The starting design was a 64-residue minibinder that laid its third strand along an exposed strand of its target, a GIY-YIG nuclease family protein from Bacteroidota. All structures and binding outcomes below are predictions, with no experimental data behind them.

Target sequence: MASVYILFSFTAGKYYTGVTKDLEKRIEYHLSREFRNSYTAKYSDWELYLEISDLPLGTALKMESHIKRMKSKNYIQNLKKYPEMVEKLISKYR

Starting binder sequence: MSLAERLRRLLRPYASFRRSADGYTLARVRTPGGRTLFFDFRDADLSPAERARILRFAREALAQ

A model of the two together, with the target as the first chain:
Amino acid sequence: MASVYILFSFTAGKYYTGVTKDLEKRIEYHLSREFRNSYTAKYSDWELYLEISDLPLGTALKMESHIKRMKSKNYIQNLKKYPEMVEKLISKYR
Amino acid sequence: MSLAERLRRLLRPYASFRRSADGYTLARVRTPGGRTLFFDFRDADLSPAERARILRFAREALAQ
């Protein structure tokens, strides 16, 4: 089982979308500084904006690709605001 | 007072802090409202304006 997660940097005004099988471990990876070339290492302040858990890995990867293709801050904000949009997206890629 | 000290005072009940070998302040926060934040900075790399924005973000996140 996997999760789609979205991070937001307030000072950068930017979102980051990822997929993981273990979100706690992935957050510790983002804090490790061992991978200074990671996208999240560029900015100093992050929030876990949205987490969509308990997905089959294939579904999570398709959802991540869709969200990245949209390239829309408004779409991401609506995913957080309207749970039915998330449910529709899960159903689409089930 | 450094940003690191200001954030520690503000977030102490809700956060764990550590310092990397190369001087970065690393923090993980779970606010009372259930928000998860994390910070990754060196004070010397940040302008006064950037430090103020980060501190404002932390304060606003706690007020939720």

Binder T36, F38 and D40 formed backbone hydrogen bonds with target L48, W46 and S44, respectively, and the F38 ring sat among target L7, H30, L31 and W46. Salt bridges joined binder R28 to target E24 and E28, binder R35 to target E47, and binder D22 and D40 to target R36 and R33, respectively. From the binder's second helix, I54 and F57 rested against target D45, with F57 also reaching target F10. Each mutant was built on and compared with the baseline, meaning the best design up to that point.

## Mutant 1: F57I

With F57I, predicted binding went up. The smaller isoleucine in the second helix kept the ring's contacts with target F10 and D45, but the binder shifted. Binder F38 gained target I27, binder D40 replaced D22 as the partner of target R36, and binder Y24 and L26 left target R33. The benefit may have come from this reseating. The mutant became the baseline.

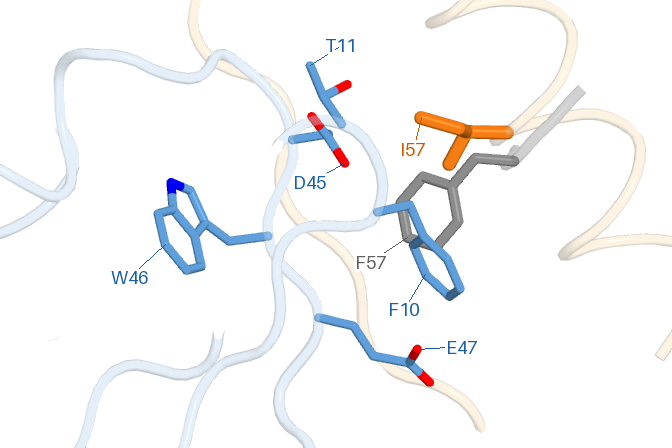
F57I near target F10, D45 and E47, with the old side chain in gray, the new one in orange and target residues in blue. Only one of the repeated predictions is pictured each time, with dashes for its possible hydrogen bonds; only those that persist from model to model count as bonds in the text.

## Mutant 2: R35L

R35L was predicted to make the design a far looser binder, and no reliable complex emerged. The third-strand arginine had formed a salt bridge with target E47, which leucine cannot do. That charge pair probably helped secure one end of the paired strands. The edit was dropped.

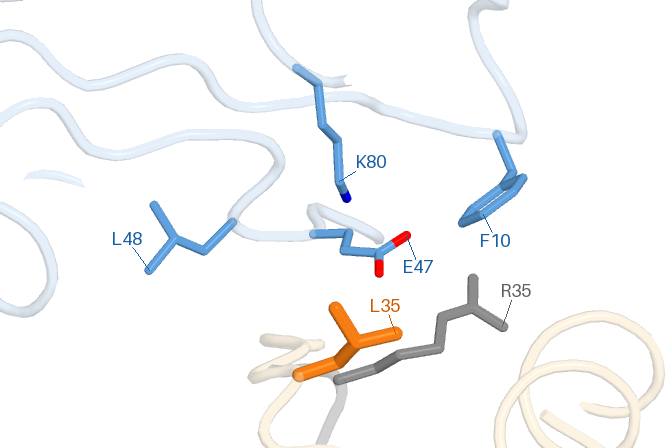
R35L laid onto the earlier design's pose, near target F10, E47, L48 and K80.

## Mutant 3: R28E, F38I, F41H

The R28E/F38I/F41H variant was modelled as binding far worse, with no dependable placement, and was discarded. R28E put a negative charge where arginine had paired with target E24 and E28, while F38I removed the ring lying against target I27 and L31. Binder F41 had only grazed target S44. Repulsion and lost packing were both plausible causes, but could not be separated.

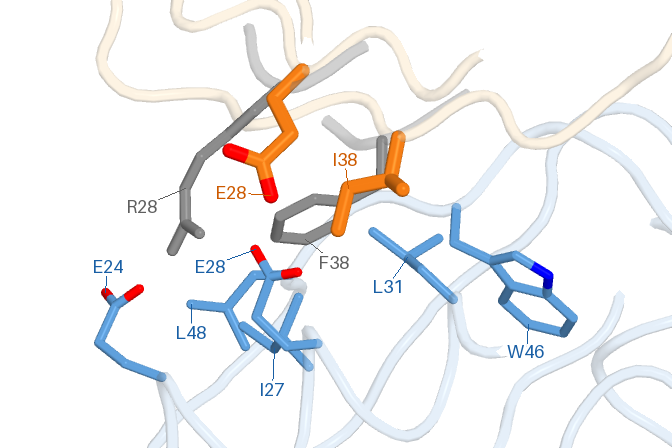
F38I and R28E laid onto the earlier design's pose, near target E24, I27, E28 and L31.

## Mutant 4: R18F, L37S, F38L

When R18F, L37S and F38L were introduced, the computed complex was far weaker and its geometry uncertain. Binder R18, on the first strand, had made a salt bridge with target E28. On the third strand, L37 had leaned on target E47, and F38 on target I27 and L31. Removing a charge and shrinking both side chains may have cost too much together. The baseline stood.

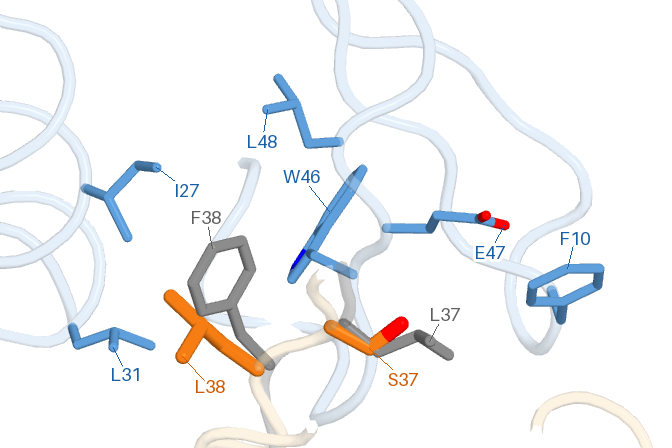
F38L and L37S laid onto the earlier design's pose, near target I27, L31, W46 and E47.

## Mutant 5: D22E, T25N, I54L

D22E, T25N and I54L yielded a binder expected to grip the target more firmly. Binder I54 had only brushed target S44, whereas leucine, which branches farther from the backbone, settled against both S44 and D45. Binder R28 regained target I27, and F38 regained target L7. Loop position 22 exchanged a salt bridge with target R33 for a faint contact, and position 25 stayed clear of the target. The contacts pointed toward I54L without isolating it. All three edits were carried forward.

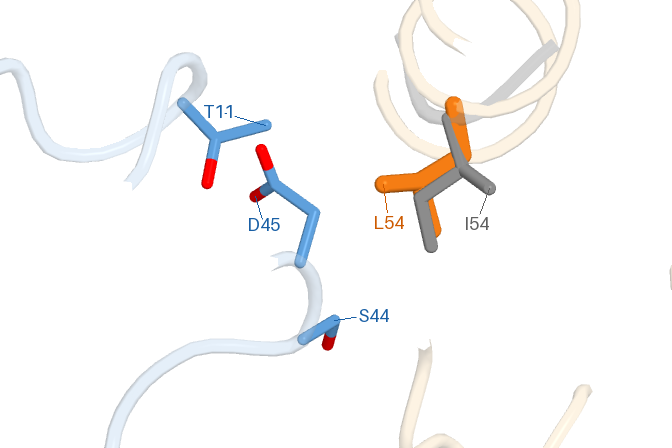
I54L beside target T11, S44 and D45.

## Mutant 6: F39Y

With F39Y, predicted binding went down sharply. Both rings lay against target D45 from the binder's third strand, so the contacts did not explain the loss. The added hydroxyl may have been costly to accommodate there. Phenylalanine was retained.

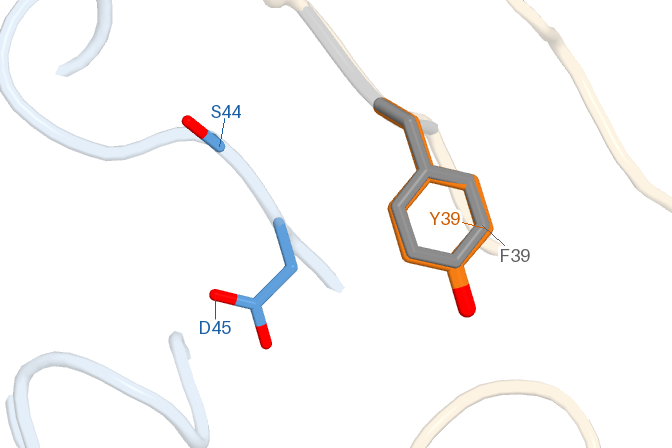
F39Y beside target S44 and D45.

## Mutant 7: R28I, R30Y, F38P

R28I, R30Y and F38P made for a far looser binder in the prediction, which offered no trustworthy bound arrangement. R28I removed the charge facing target E24 and E28; binder R30 had only skimmed target E24. Proline at position 38 lacked both the aromatic ring and the backbone NH used in strand pairing, so it probably suited the spot opposite target W46 poorly. None of the edits was kept.

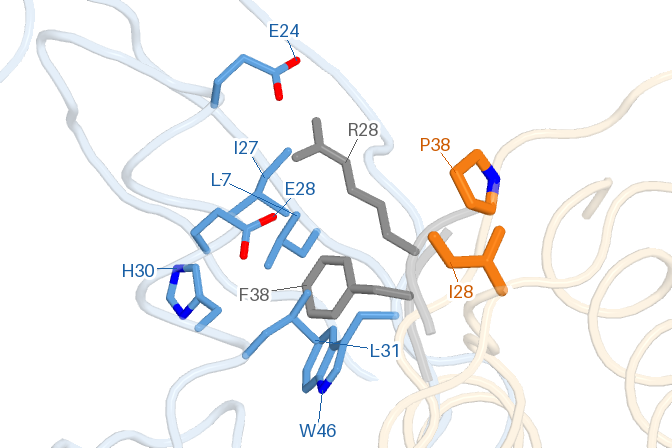
F38P and R28I laid onto the earlier design's pose, near target E24, I27, E28, L31 and W46.

## Mutant 8: S20T

The S20T variant was predicted to bind about as well as the baseline. The first-strand serine had made marginal contact with target R33, and threonine made no lasting contact, suggesting that little depended on this position. The edit was not adopted.

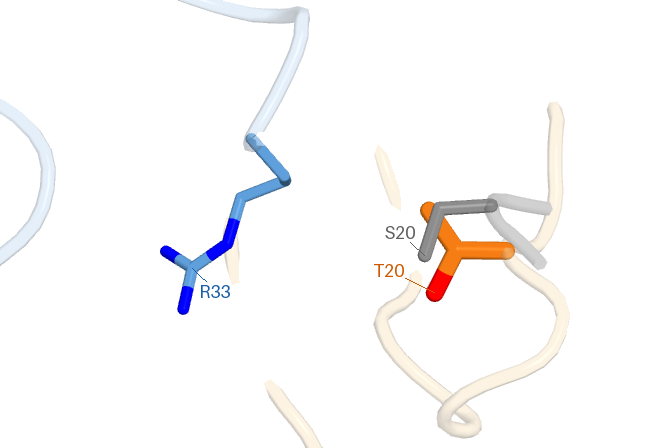
S20T near target R33.

## Mutant 9: R28Q

When R28Q was introduced, the modelled complex was weaker. From the second strand, arginine had bridged target E24 and E28 and lain along target I27. Neutral glutamine scarcely reached E24, and binder F38 also lost target L7. Polarity alone apparently could not replace a long, positively charged side chain beside this acidic patch. Arginine stayed.

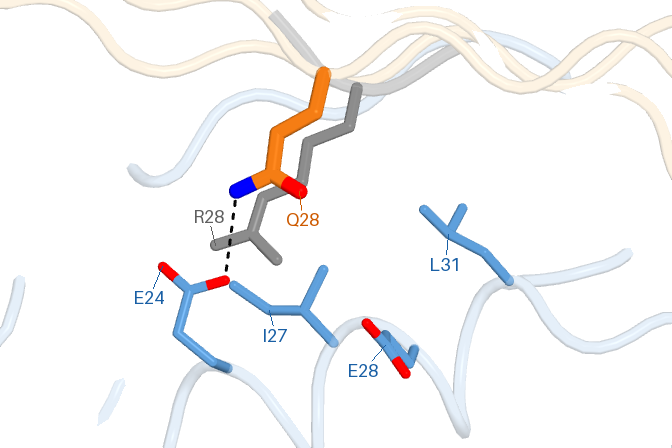
R28Q near target E24, I27, E28 and L31.

## Mutant 10: L10V, F38W, D40H

L10V, F38W and D40H yielded a binder predicted to hold the target less firmly. Binder W38 kept target I27 and L31 and added L48, but its ring no longer met L7, H30 or W46. Binder H40 gave up the salt bridges to target R33 and R36 for contacts with L31 and S32. Both positions kept their strand pairing, and binder position 10 lay outside the interface. Binder R53 also lost a hydrogen bond to the target F10 backbone. No single edit could be blamed, and the set was dropped.

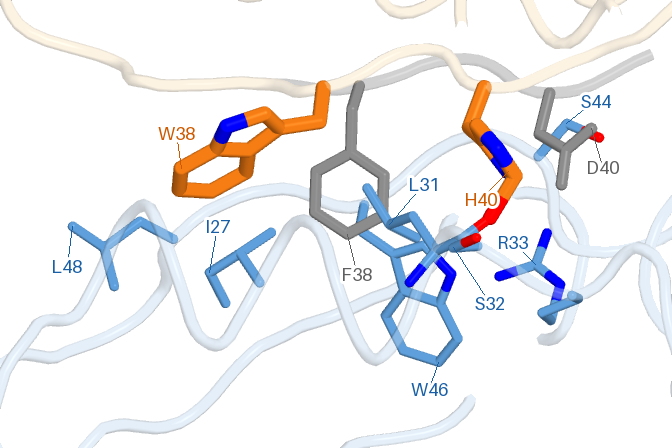
F38W and D40H among target I27, L31, S32, R33, S44 and L48.

## Mutant 11: A21G, L54I, E60R

With A21G, L54I and E60R, computed binding fell. Binder positions 21 and 60 had no stable target contact before or after. Restoring isoleucine at position 54 lost target D45 and left only a light touch on S44, while binder R28 and F38 lost target I27 and L7, respectively. This mirror image of mutant 5 strengthened the case for leucine, although other edits were again present. The baseline was unchanged.

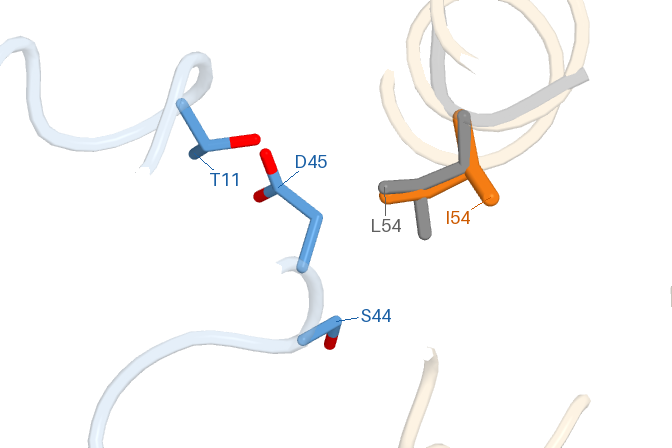
L54I beside target T11, S44 and D45.

## Mutant 12: R28F

R28F was predicted to make the design a looser binder. Phenylalanine preserved the contact with target I27 but could form no salt bridge with E24 or E28. Together with R28Q, this suggested that the charge mattered more than the nonpolar contact. The edit was set aside.

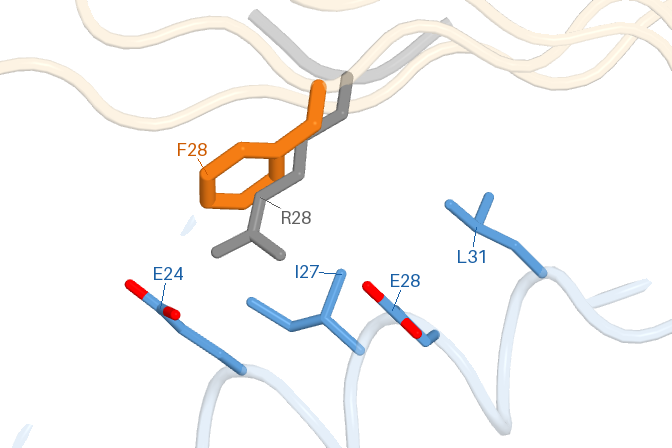
R28F near target E24, I27, E28 and L31.

## Mutant 13: L54Y

The L54Y variant bound the target worse in the prediction. Tyrosine kept target S44 and D45, reached T11 and hydrogen-bonded to the S44 backbone, yet binder R28 lost its salt bridge with target E28. The bulkier side chain may have gained local contacts at the expense of the fit elsewhere. Leucine remained.

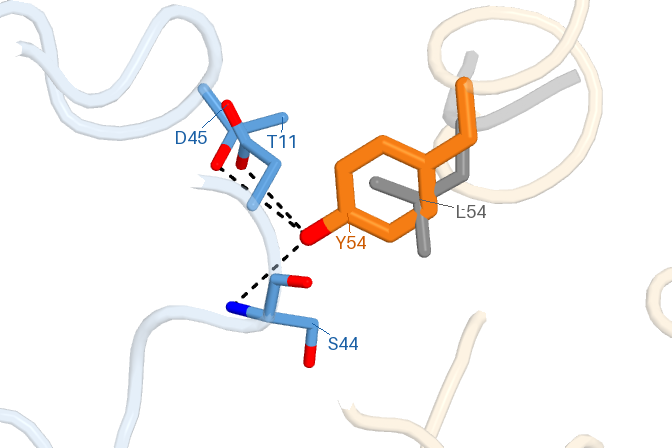
L54Y beside target T11, S44 and D45.

## Mutant 14: Y24E, F38L, F41L

When Y24E, F38L and F41L were introduced, the predicted complex was far weaker and the binder could not be placed with confidence. Binder Y24 had rested on target R33, F38 had filled the pocket formed by target L7, I27, H30, L31 and W46, and F41 had been peripheral. As in mutant 4, leucine may have filled that pocket inadequately, though the other edits could have contributed. All were discarded.

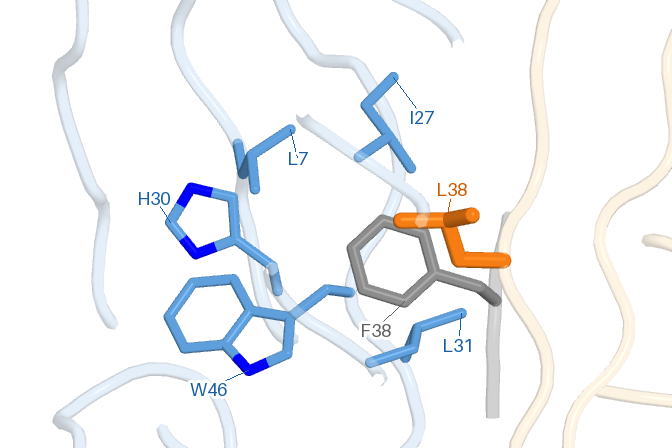
F38L among target L7, I27, H30, L31 and W46.

## Mutant 15: Y24M, F38D, D40E

Y24M, F38D and D40E yielded a binder expected to grip far less firmly, with no well-defined bound position. F38D put a short, charged group in place of the ring in a largely nonpolar pocket, a likely penalty. D40E lengthened the side chain that had paired with target R33 and R36, and Y24M removed a ring beside target R33. Their shares in the loss were unresolved, and the baseline stood.

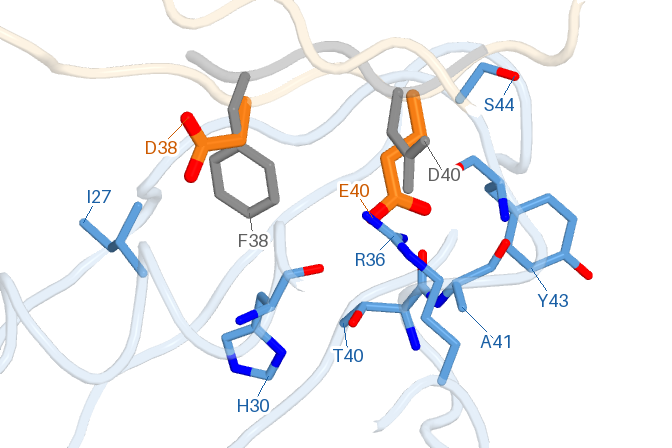
F38D and D40E laid onto the earlier design's pose, near target I27, H30, R36 and S44.

## Mutant 16: S16R, F38W, D40L

With S16R, F38W and D40L, predicted binding rose, and the binder shifted on the target. Binder position 16, previously unengaged, formed a salt bridge with target E28, which binder R28 released. Binder W38 lay against target I27, E28, L31, W46 and L48 and hydrogen-bonded to E28, as an indole can and a phenyl ring cannot. D40L traded the salt bridges to target R33 and R36 for packing against L31, S32 and F35, while still pairing with the S44 backbone. Binder Y24 and F41 gained target F35 and Y43, respectively.

Because F38W had also appeared in mutant 10, the gain seemed to depend on the combination. All three edits entered the baseline.

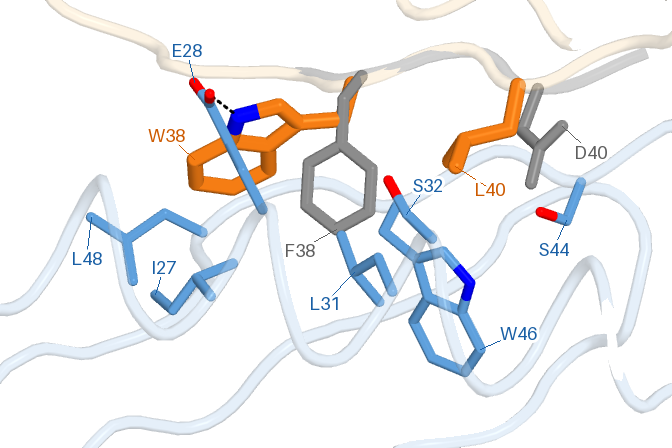
F38W and D40L among target I27, E28, L31, S32, W46 and L48.

## Mutant 17: Y24R, A49S, E60R

Y24R, A49S and E60R were predicted to make the design a looser binder. Arginine at second-strand position 24 still met target F35 and R36, as tyrosine had, but brought a positive charge close to R36, which probably repelled it. The two helix edits lay off the interface. Binder D45 gained contact with target K42, while binder R53 lost its hydrogen bond to the target T11 backbone. The edits were not kept.

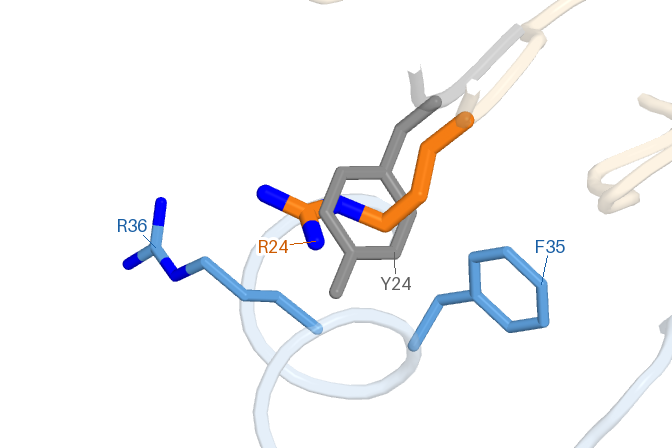
Y24R beside target F35 and R36.

## Mutant 18: L26V, W38F, L40S

The L26V/W38F/L40S variant was modelled as binding about as well as the baseline, in a shifted position. W38F gave up target E28 and L48, and binder position 26 moved from target E28 to L31. Binder S40 lost leucine's contacts with target S32 and F35 but made new hydrogen bonds involving L31 and R33. Binder R28 regained target E28, while R30 lost its salt bridge with target E24. Gains and losses apparently balanced, and the baseline was retained.

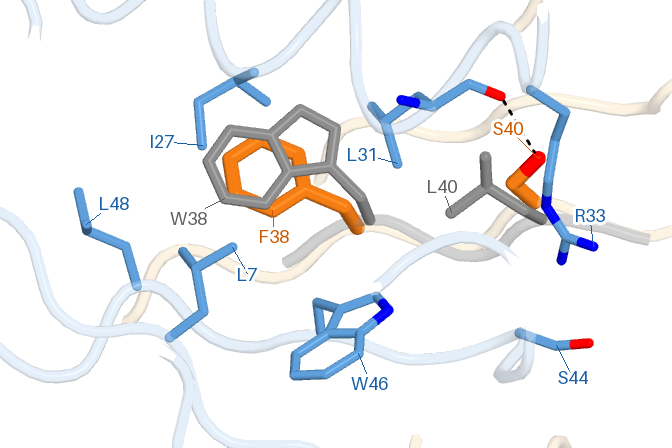
W38F and L40S among target I27, L31, R33, S44 and W46.

## Mutant 19: Y24R

When Y24R was introduced alone, the computed complex was weaker, showing that the other edits of mutant 17 were not needed for a loss. Arginine again lay against target F35 and R36, but binder L40 lost target S32 and binder R53 lost its hydrogen bond to target Y43. No close approach of like charges appeared this time, so losing the aromatic ring may have mattered as much as any repulsion. Tyrosine stayed.

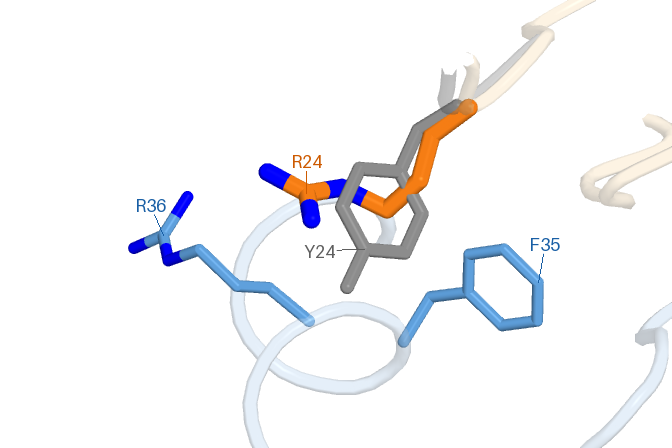
Y24R with target F35 and R36.

## The final design and what the target favored

Mutant 16 was the best design overall and was predicted to bind far better than the start. It carried S16R, D22E, T25N, F38W, D40L, I54L and F57I.

Final binder sequence: MSLAERLRRLLRPYARFRRSAEGYNLARVRTPGGRTLWFLFRDADLSPAERARLLRIAREALAQ

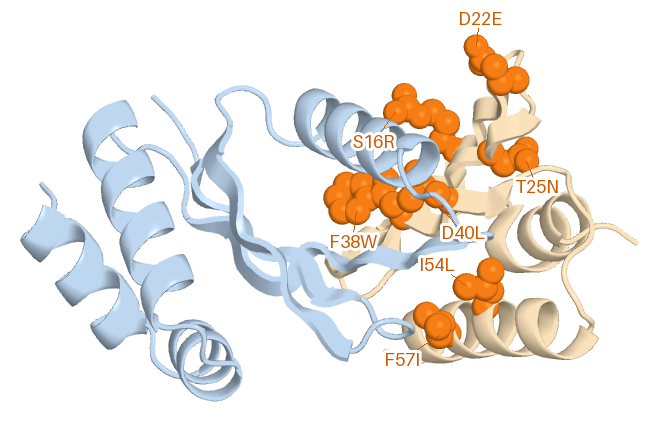
The whole final complex, with the target in pale blue, the binder in pale orange and side chains that differ from the start as orange spheres.

The predictions favored a binder strand whose positions 36, 38, 40 and 42 paired with the backbone of target L48, W46, S44 and K42. At its center, position 38 called for phenylalanine or tryptophan against target I27 and L31. Every mutant with a nonaromatic residue there fared far worse, although each carried other edits. Binder position 40 was more adaptable, accepting leucine alongside W38, or serine alongside F38 and V26.

Around that core, the predictions favored positive charge opposite the target's glutamates: binder R16 and R18 at target E28, R28 and R30 at target E24, and R35 at target E47. Single edits supported this directly for R28 and R35. They also favored binder Y24 against target F35 and R36, F39 against target D45, and medium-sized aliphatic residues on the second helix, where L54 and I57 finally met target Y43 and F10. The changes to avoid were removing the ring at binder position 38, neutralizing R28 or R35, placing arginine at position 24, and introducing tyrosine at position 39 or 54.